A surface crowded with arginines poses an awkward chemical problem: a binder has to accommodate long, flexible, positively charged side chains that are already well solvated, along with the nonpolar residues between them. The target here, a type II toxin-antitoxin system RelE/ParE family toxin from Caballeronia, presented such a surface to a 94-residue minibinder. All structures and changes in binding described here were computed, and none was confirmed by experiment.

Target sequence: MIVDWRPRAVRRLDKIHSHLSKESFLAADAVFDTIVAAAATLPNHPYAYREGRVPNTREMVVLPNYIVVYRVKRDRILIVNVLHARQRYP

Starting binder sequence: MSKEEKRKLMLELLEYILEQVKKIAGSKIKYTDSNGEYEYAIFGGEDVDEIEEWIEKLKEGKIDEVEKDIDLDEISDMLEEVEAIMKDEEKKKQ

Predicted complex (target, then binder):
Amino acid sequence: MIVDWRPRAVRRLDKIHSHLSKESFLAADAVFDTIVAAAATLPNHPYAYREGRVPNTREMVVLPNYIVVYRVKRDRILIVNVLHARQRYP
Amino acid sequence: MSKEEKRKLMLELLEYILEQVKKIAGSKIKYTDSNGEYEYAIFGGEDVDEIEEWIEKLKEGKIDEVEKDIDLDEISDMLEEVEAIMKDEEKKKQ
């Protein structure tokens, strides 16, 4: 089972990287690499994470403030989006 | 489907999606973990900006530029996403 990235998901990850790069390329690279590495683990545990808001998606929380949205296909994991979550509390 | 037919369909769908996204852009989803409470949105201002840009390019006949970013399959997925969120928002008003 392979991991495939929808163009929208790639664009969102690139925007996250670009935004963080304004403050630190090192931090941006670390976040980028962590999200990509987390997504690469999904074939090992495709149903381990909660069902998403959108039907037929699941959501994996990464670095507690990023969400990888994905679909499980017969032959692949399709990454459909990457979202930034804002911490409300504390 | 001809290129012109595809352009018109993409434009029609994206205009509908944009209208709906503007209505639901403030809809937030929440989760909690050991670090605290978090919120996120499926669609936000960056999505509005992107869709508006694609619509303008399609009106200018620049379908090849738009297809580098999004195709009919992704537009269909986005439509399903928007409709699912709208359905949930309508339930909250009942």

Each step was made on, and compared with, the working design, meaning the best design up to that point.

## Step 1: D47N

The model said D47N weakened the interface with the target. Asp47, in the binder's second helix, had formed salt bridges with target Arg8 and Arg12, whereas asparagine only grazed them. The two side chains are similar in size, so the missing charge was the likely cause. Asp47 stayed.

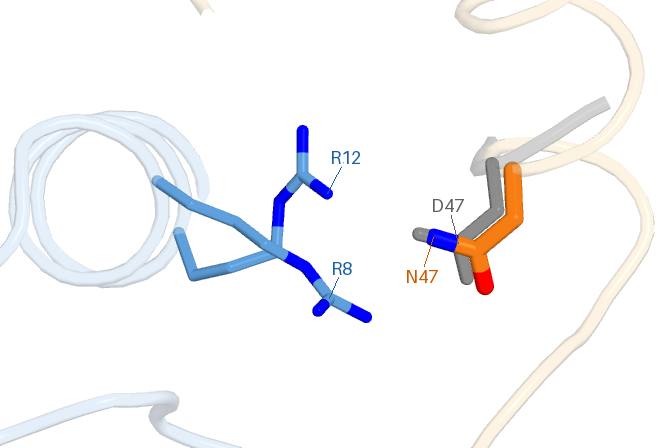
D47N beside target Arg8 and Arg12, with the old side chain in gray, the new one in orange and target residues in blue. These views use one predicted model apiece and draw its polar contacts as dashes; the text follows the consensus of the predictions, so the two can differ.

## Step 2: E81R

E81R was expected to weaken binding. Glu81, in the binder's fourth helix, had paired with target Arg8 and rested against Val54. Arginine instead lay along target Arg53, Val54 and Pro55, hydrogen bonding to the Arg53 backbone, while binder Glu50 and Trp54 shifted from target Arg11 to Arg8. The new contacts apparently could not offset a charge reversal on so basic a surface, and the edit was dropped.

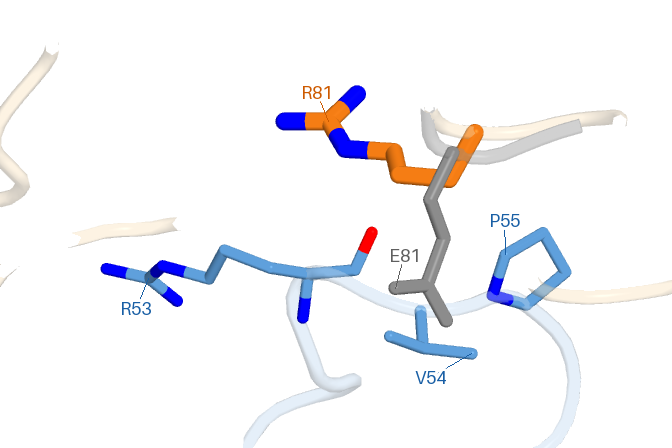
E81R with target Arg53, Val54 and Pro55, the old binder laid onto the new pose.

## Step 3: E37H and F43R

Together, E37H and F43R greatly weakened predicted binding. Glu37, in the binder's second strand, had made backbone hydrogen bonds with target Arg88 and Tyr89, while the binder's loop residue Phe43 had only brushed target Arg8. The variant could not be placed reliably, so neither edit could be singled out, and both were discarded.

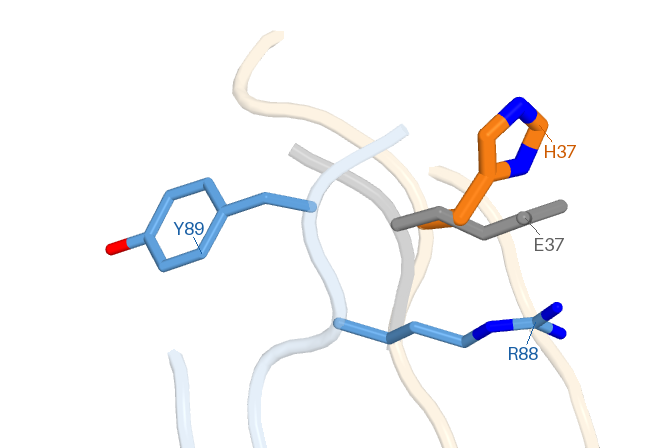
E37H with target Arg88 and Tyr89.

## Step 4: E37Q

With E37Q, binding was expected to stay about level with the working design. Glutamine kept the backbone hydrogen bonds to target Arg88 and Tyr89, although it no longer packed against Tyr89. This suggested that the strand pairing did not need a negative charge here. Glu37 was retained.

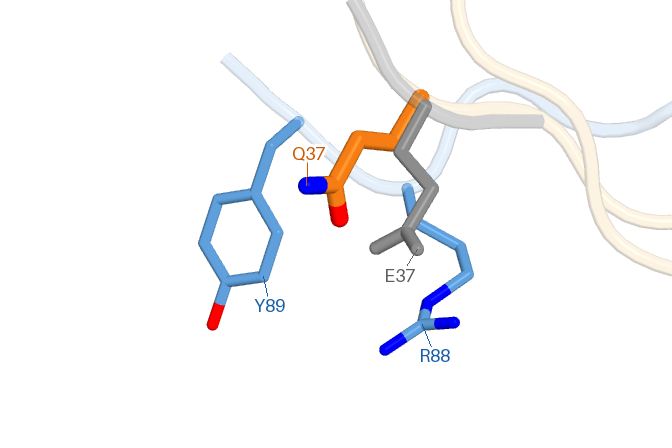
E37Q with target Arg88 and Tyr89.

## Step 5: Y31I

According to the model, Y31I weakened the interface. Tyr31, in the binder's first strand, had nestled among target Arg50, Val61, Ile67 and Ala85 and hydrogen bonded to the Pro64 backbone. Isoleucine hardly reached this patch, and binder Tyr38 and Tyr40 lost contacts too. A short, branched side chain probably could not fill the ring's place. The edit was dropped.

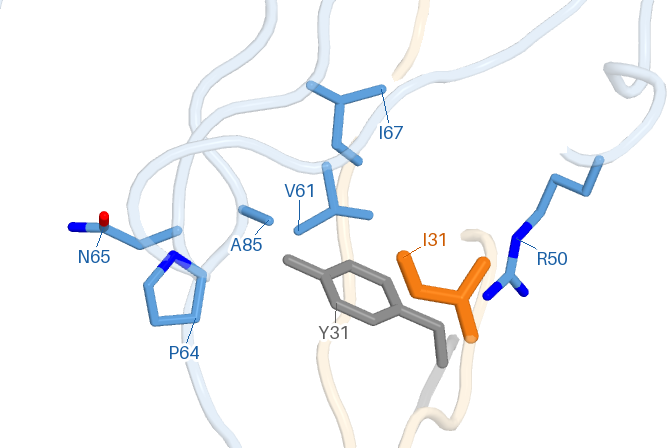
Y31I among target Arg50, Val61, Pro64, Ile67 and Ala85.

## Step 6: Y31L

Y31L was expected to weaken binding. Leucine made only glancing contact with target Arg50, and binder Tyr38 and Tyr40 lost their packing against target Pro64 and Glu59, respectively. Both aliphatic replacements thus suggested that hydrophobicity alone was insufficient, though they did not separate the value of the ring from that of its hydroxyl. Tyr31 stayed.

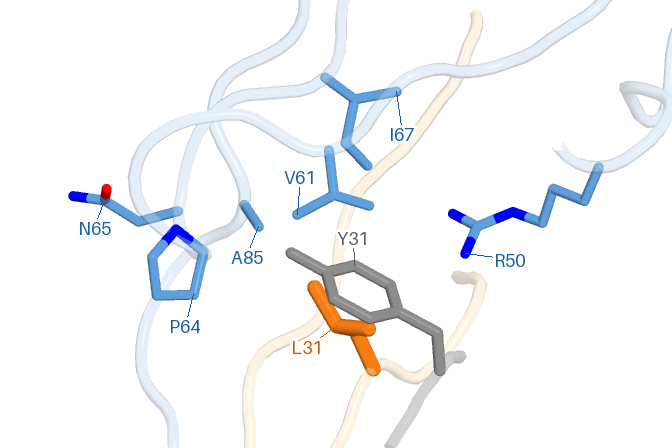
Y31L among target Arg50, Val61, Pro64, Ile67 and Ala85.

## Step 7: Y40W

Y40W weakened modelled binding to the target. Tyr40, in the binder's second strand, had hydrogen bonded to target Arg50 and Glu59 while packing against Glu59, Ile67, Leu83 and Ala85. Tryptophan kept the nonpolar partners but bonded to the target's Asn65 backbone instead. Binder Tyr31 lost its hold on target Pro64, Ile67 and Ala85, suggesting that the larger ring crowded it. The edit was set aside.

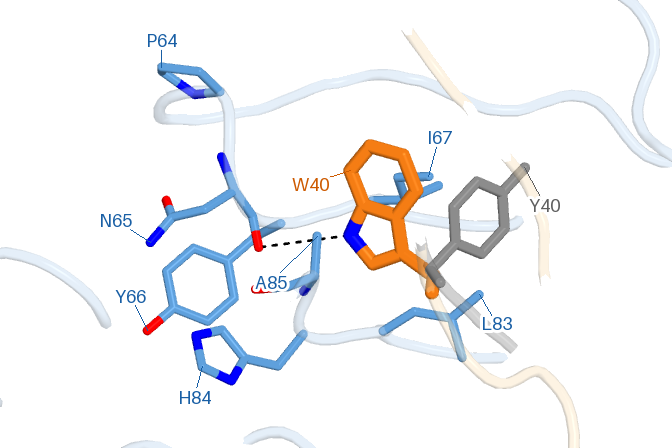
Y40W with target Asn65, Ile67, Leu83, His84 and Ala85.

## Step 8: Y38E

Once Y38E was introduced, binding was expected to fall far below that of the working design. Tyr38, in the binder's second strand, had lain against target Pro64, Asn65, Arg86 and Gln87. No dependable pose emerged for the variant. A carboxylate was plausibly a poor substitute for a broad aromatic surface, even near an arginine, and Tyr38 was kept.

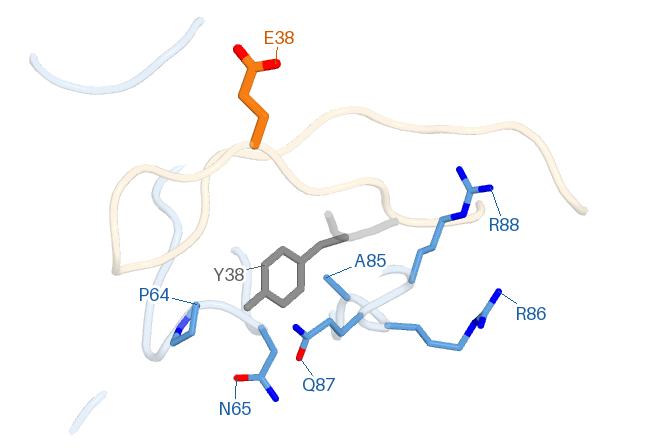
Y38E laid onto the earlier design's pose, near target Pro64, Asn65, Arg86 and Gln87.

## Step 9: Y38E and D88E

The model said Y38E with D88E severely weakened the interface. Asp88, in the binder's fourth helix, had formed a salt bridge with target Arg53, but the variant's placement was too uncertain to assign new contacts. Y38E alone had already caused a large predicted loss, so little could be learned about D88E. Neither was carried forward.

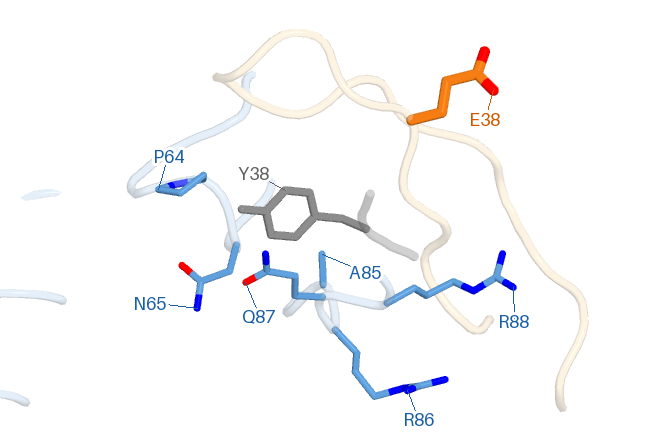
Y38E in the double variant, laid onto the earlier design's pose near target Pro64, Asn65, Arg86 and Gln87.

## Step 10: L9K and I42L

L9K with I42L was expected to leave binding roughly as it was. Position 9, in the binder's first helix, had no lasting target contact before or after. Binder loop residue 42 traded packing against target Arg53 for a backbone hydrogen bond to Arg8, while binder Tyr40 and Ala84 lost some contacts. Gains and losses may have cancelled, and neither edit was kept.

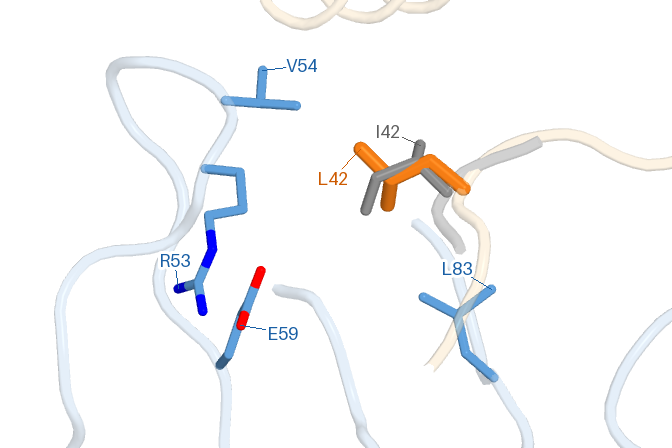
I42L with target Arg53, Val54, Glu59 and Leu83.

## Step 11: I29E

I29E left predicted binding essentially unchanged. In the binder's first strand, glutamate preserved the packing against target Arg53 and added a salt bridge to it. That ion pair may have only just repaid the cost of stripping water from its charges. Ile29 remained.

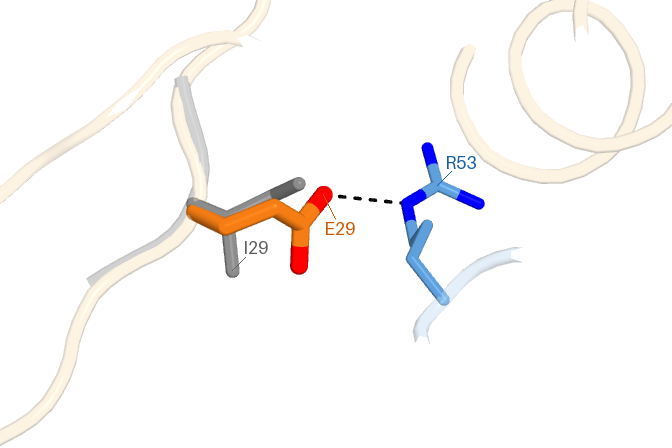
I29E beside target Arg53.

## Step 12: E74D

With E74D, binding was expected to increase relative to the working design. In the binder's fourth helix, aspartate kept the contact with target Arg6 and the hydrogen bond to the Arg8 backbone, and packed against Arg8 in place of Pro7. Binder Glu50 and Asp69 gained salt bridges to target Lys15 and Arg11, respectively, although binder Asp47 lost its bridge to Arg8 and Tyr40 its bond to Arg50. The shorter acid may have seated the target's helix better. E74D entered the working design.

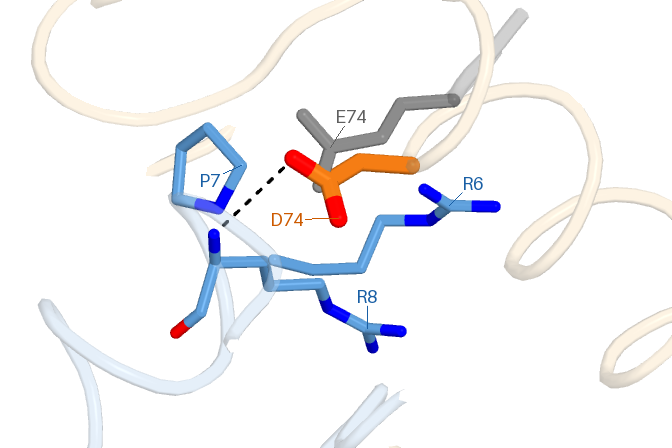
E74D with target Arg6, Pro7 and Arg8.

## Step 13: D69W

The model indicated that D69W weakened the interface. Asp69, in the binder's third helix, had both packed against target Arg11 and formed a salt bridge with it. Tryptophan kept only the packing, which suggested that charge was worth more than bulk here. The edit was dropped.

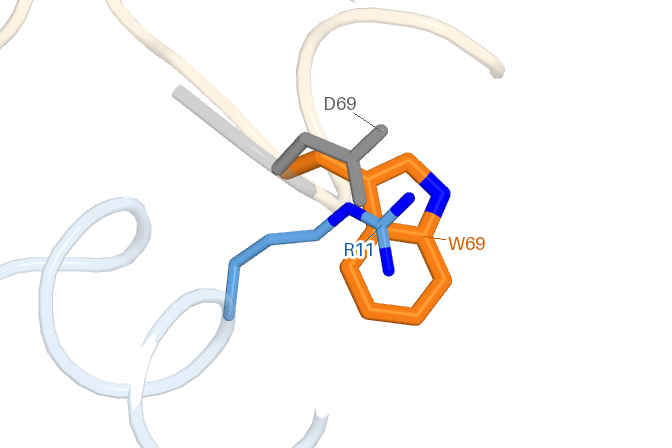
D69W beside target Arg11.

## Step 14: E80L

E80L was expected to improve binding. Glu80, in the binder's fourth helix, had formed a salt bridge with target Arg71. Leucine instead settled against target Val54, which binder Ala84 ceased to touch. Covering this nonpolar residue probably outweighed the lost ion pair, particularly as binder Asp77 still paired with Arg71. E80L was carried forward.

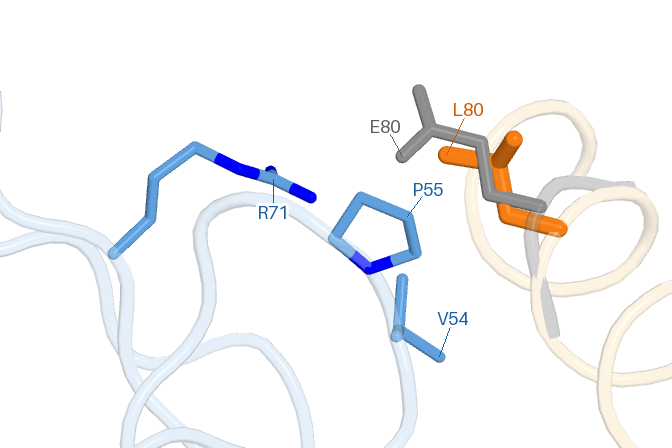
E80L with target Val54, Pro55 and Arg71.

## Step 15: E46D

E46D left computed binding about the same. Glu46, in the binder's second helix, had no persistent target contact in the working design, and aspartate only skimmed target Lys15. With the charge preserved, there was apparently little to gain or lose. Glu46 stayed.

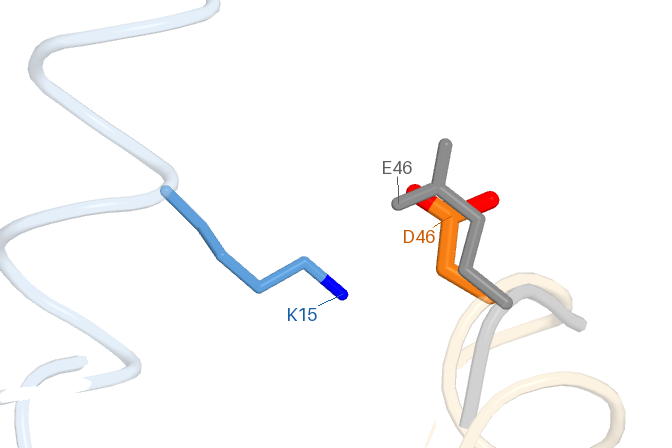
E46D near target Lys15.

## Step 16: E39D

For the E39D variant, binding was expected to stay about level with the working design. In the binder's second strand, aspartate reproduced the backbone pairing with target Arg86 as well as the packing and salt bridge with Arg88. Either acid seemed able to serve, and Glu39 was retained.

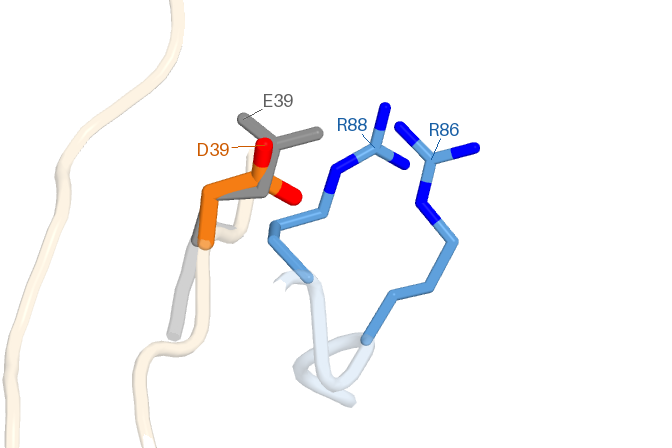
E39D with target Arg86 and Arg88.

## Step 17: E37N

In the model, E37N weakened the interface. Asparagine kept the backbone pairing with target Arg88 but lost both the hydrogen bond and the packing with Tyr89, and binder Tyr38 lost contact with target Arg86. Since the equally neutral glutamine had been tolerated, the shorter side chain was a likelier cause than the missing charge. The edit was discarded.

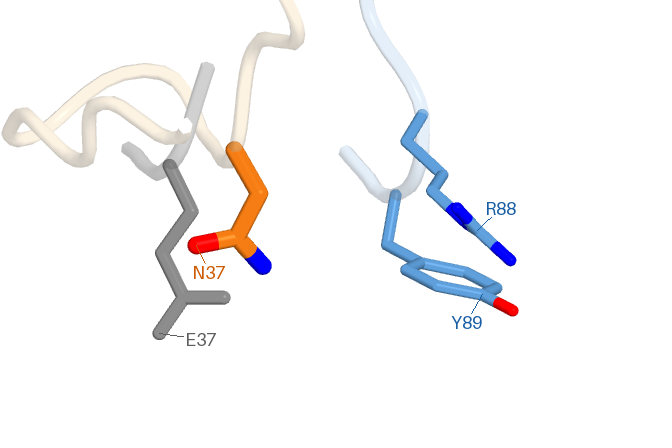
E37N with target Arg88 and Tyr89.

## Step 18: E50D and D77E

E50D with D77E was expected to improve binding. In the binder's second helix, Asp50 kept the salt bridges to target Arg11 and Lys15 but no longer packed against Arg11. In the fourth, Glu77 kept the bridge to target Arg71 and the contact with Val80. Elsewhere, binder Glu46 gained a bridge to Lys15 and Ala84 returned to target Val54, while binder Asp74 lost its hydrogen bond to the Arg8 backbone. The altered acid lengths may have improved the overall fit, but neither edit was tested alone. Both were adopted.

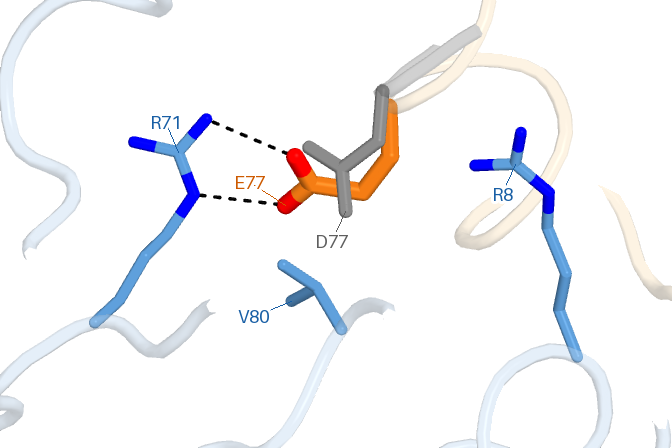
D77E with target Arg8, Arg71 and Val80.

## Step 19: Y40F

Y40F weakened predicted binding to the target. Phenylalanine still packed against target Ile67, Leu83 and Ala85 and added Tyr66 and His84, but it had no hydroxyl to bond with Glu59. Binder Glu46 also moved from target Lys15 to His19. Tryptophan had likewise lost the Glu59 bond, suggesting that extra packing could not replace it. Tyr40 stayed.

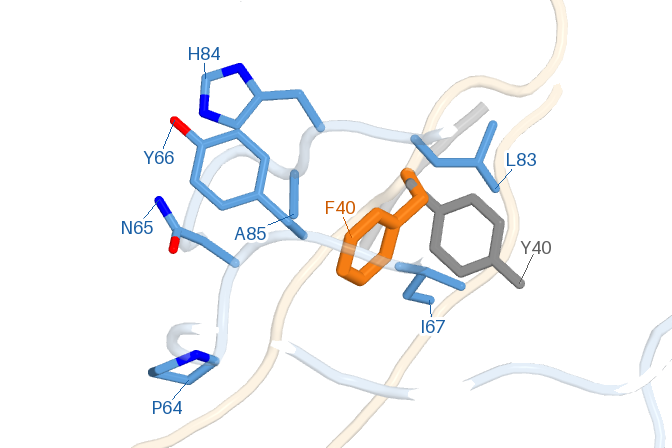
Y40F with target Tyr66, Ile67, Leu83, His84 and Ala85.

## The final design

The best design overall carried E50D, E74D, D77E and E80L. It was predicted to bind far better than the starting binder, and its interface was modelled with confidence.

Final binder sequence: MSKEEKRKLMLELLEYILEQVKKIAGSKIKYTDSNGEYEYAIFGGEDVDDIEEWIEKLKEGKIDEVEKDIDLDDISEMLLEVEAIMKDEEKKKQ

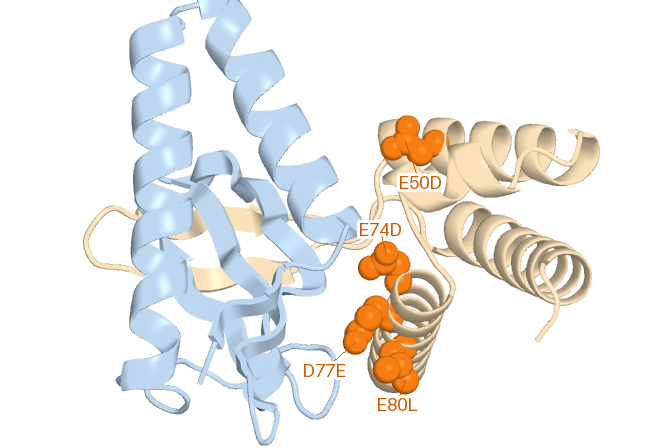
The whole final complex, with the target in pale blue, the binder in pale orange and side chains that differ from the start as orange spheres.

## What this target wanted from a binder

The predictions favored tyrosines at binder positions 31, 38 and 40, covering the target around Pro64, Ile67 and Ala85, with the Tyr40 hydroxyl reaching target Glu59. Beside them, binder positions 37 and 39 paired with the target's terminal strand through the backbone. Position 37 accepted glutamate or glutamine, and position 39 either acid.

Around this core, the predictions favored acids at binder positions 47, 69 and 81, facing target Arg12, Arg11 and Arg8. Length appeared to matter too, with aspartate preferred at binder position 74 and Asp50 and Glu77 preferred as a pair. At position 80, leucine against target Val54 did better than a salt-bridging glutamate.

The changes to avoid, as modelled, were replacing the core tyrosines, shortening position 37 to asparagine, combining E37H with F43R, and removing or reversing the charges that faced the arginines of the target's helix. More negative charge was no general remedy: a new acid brought no predicted gain at binder position 29 and a large predicted loss at position 38.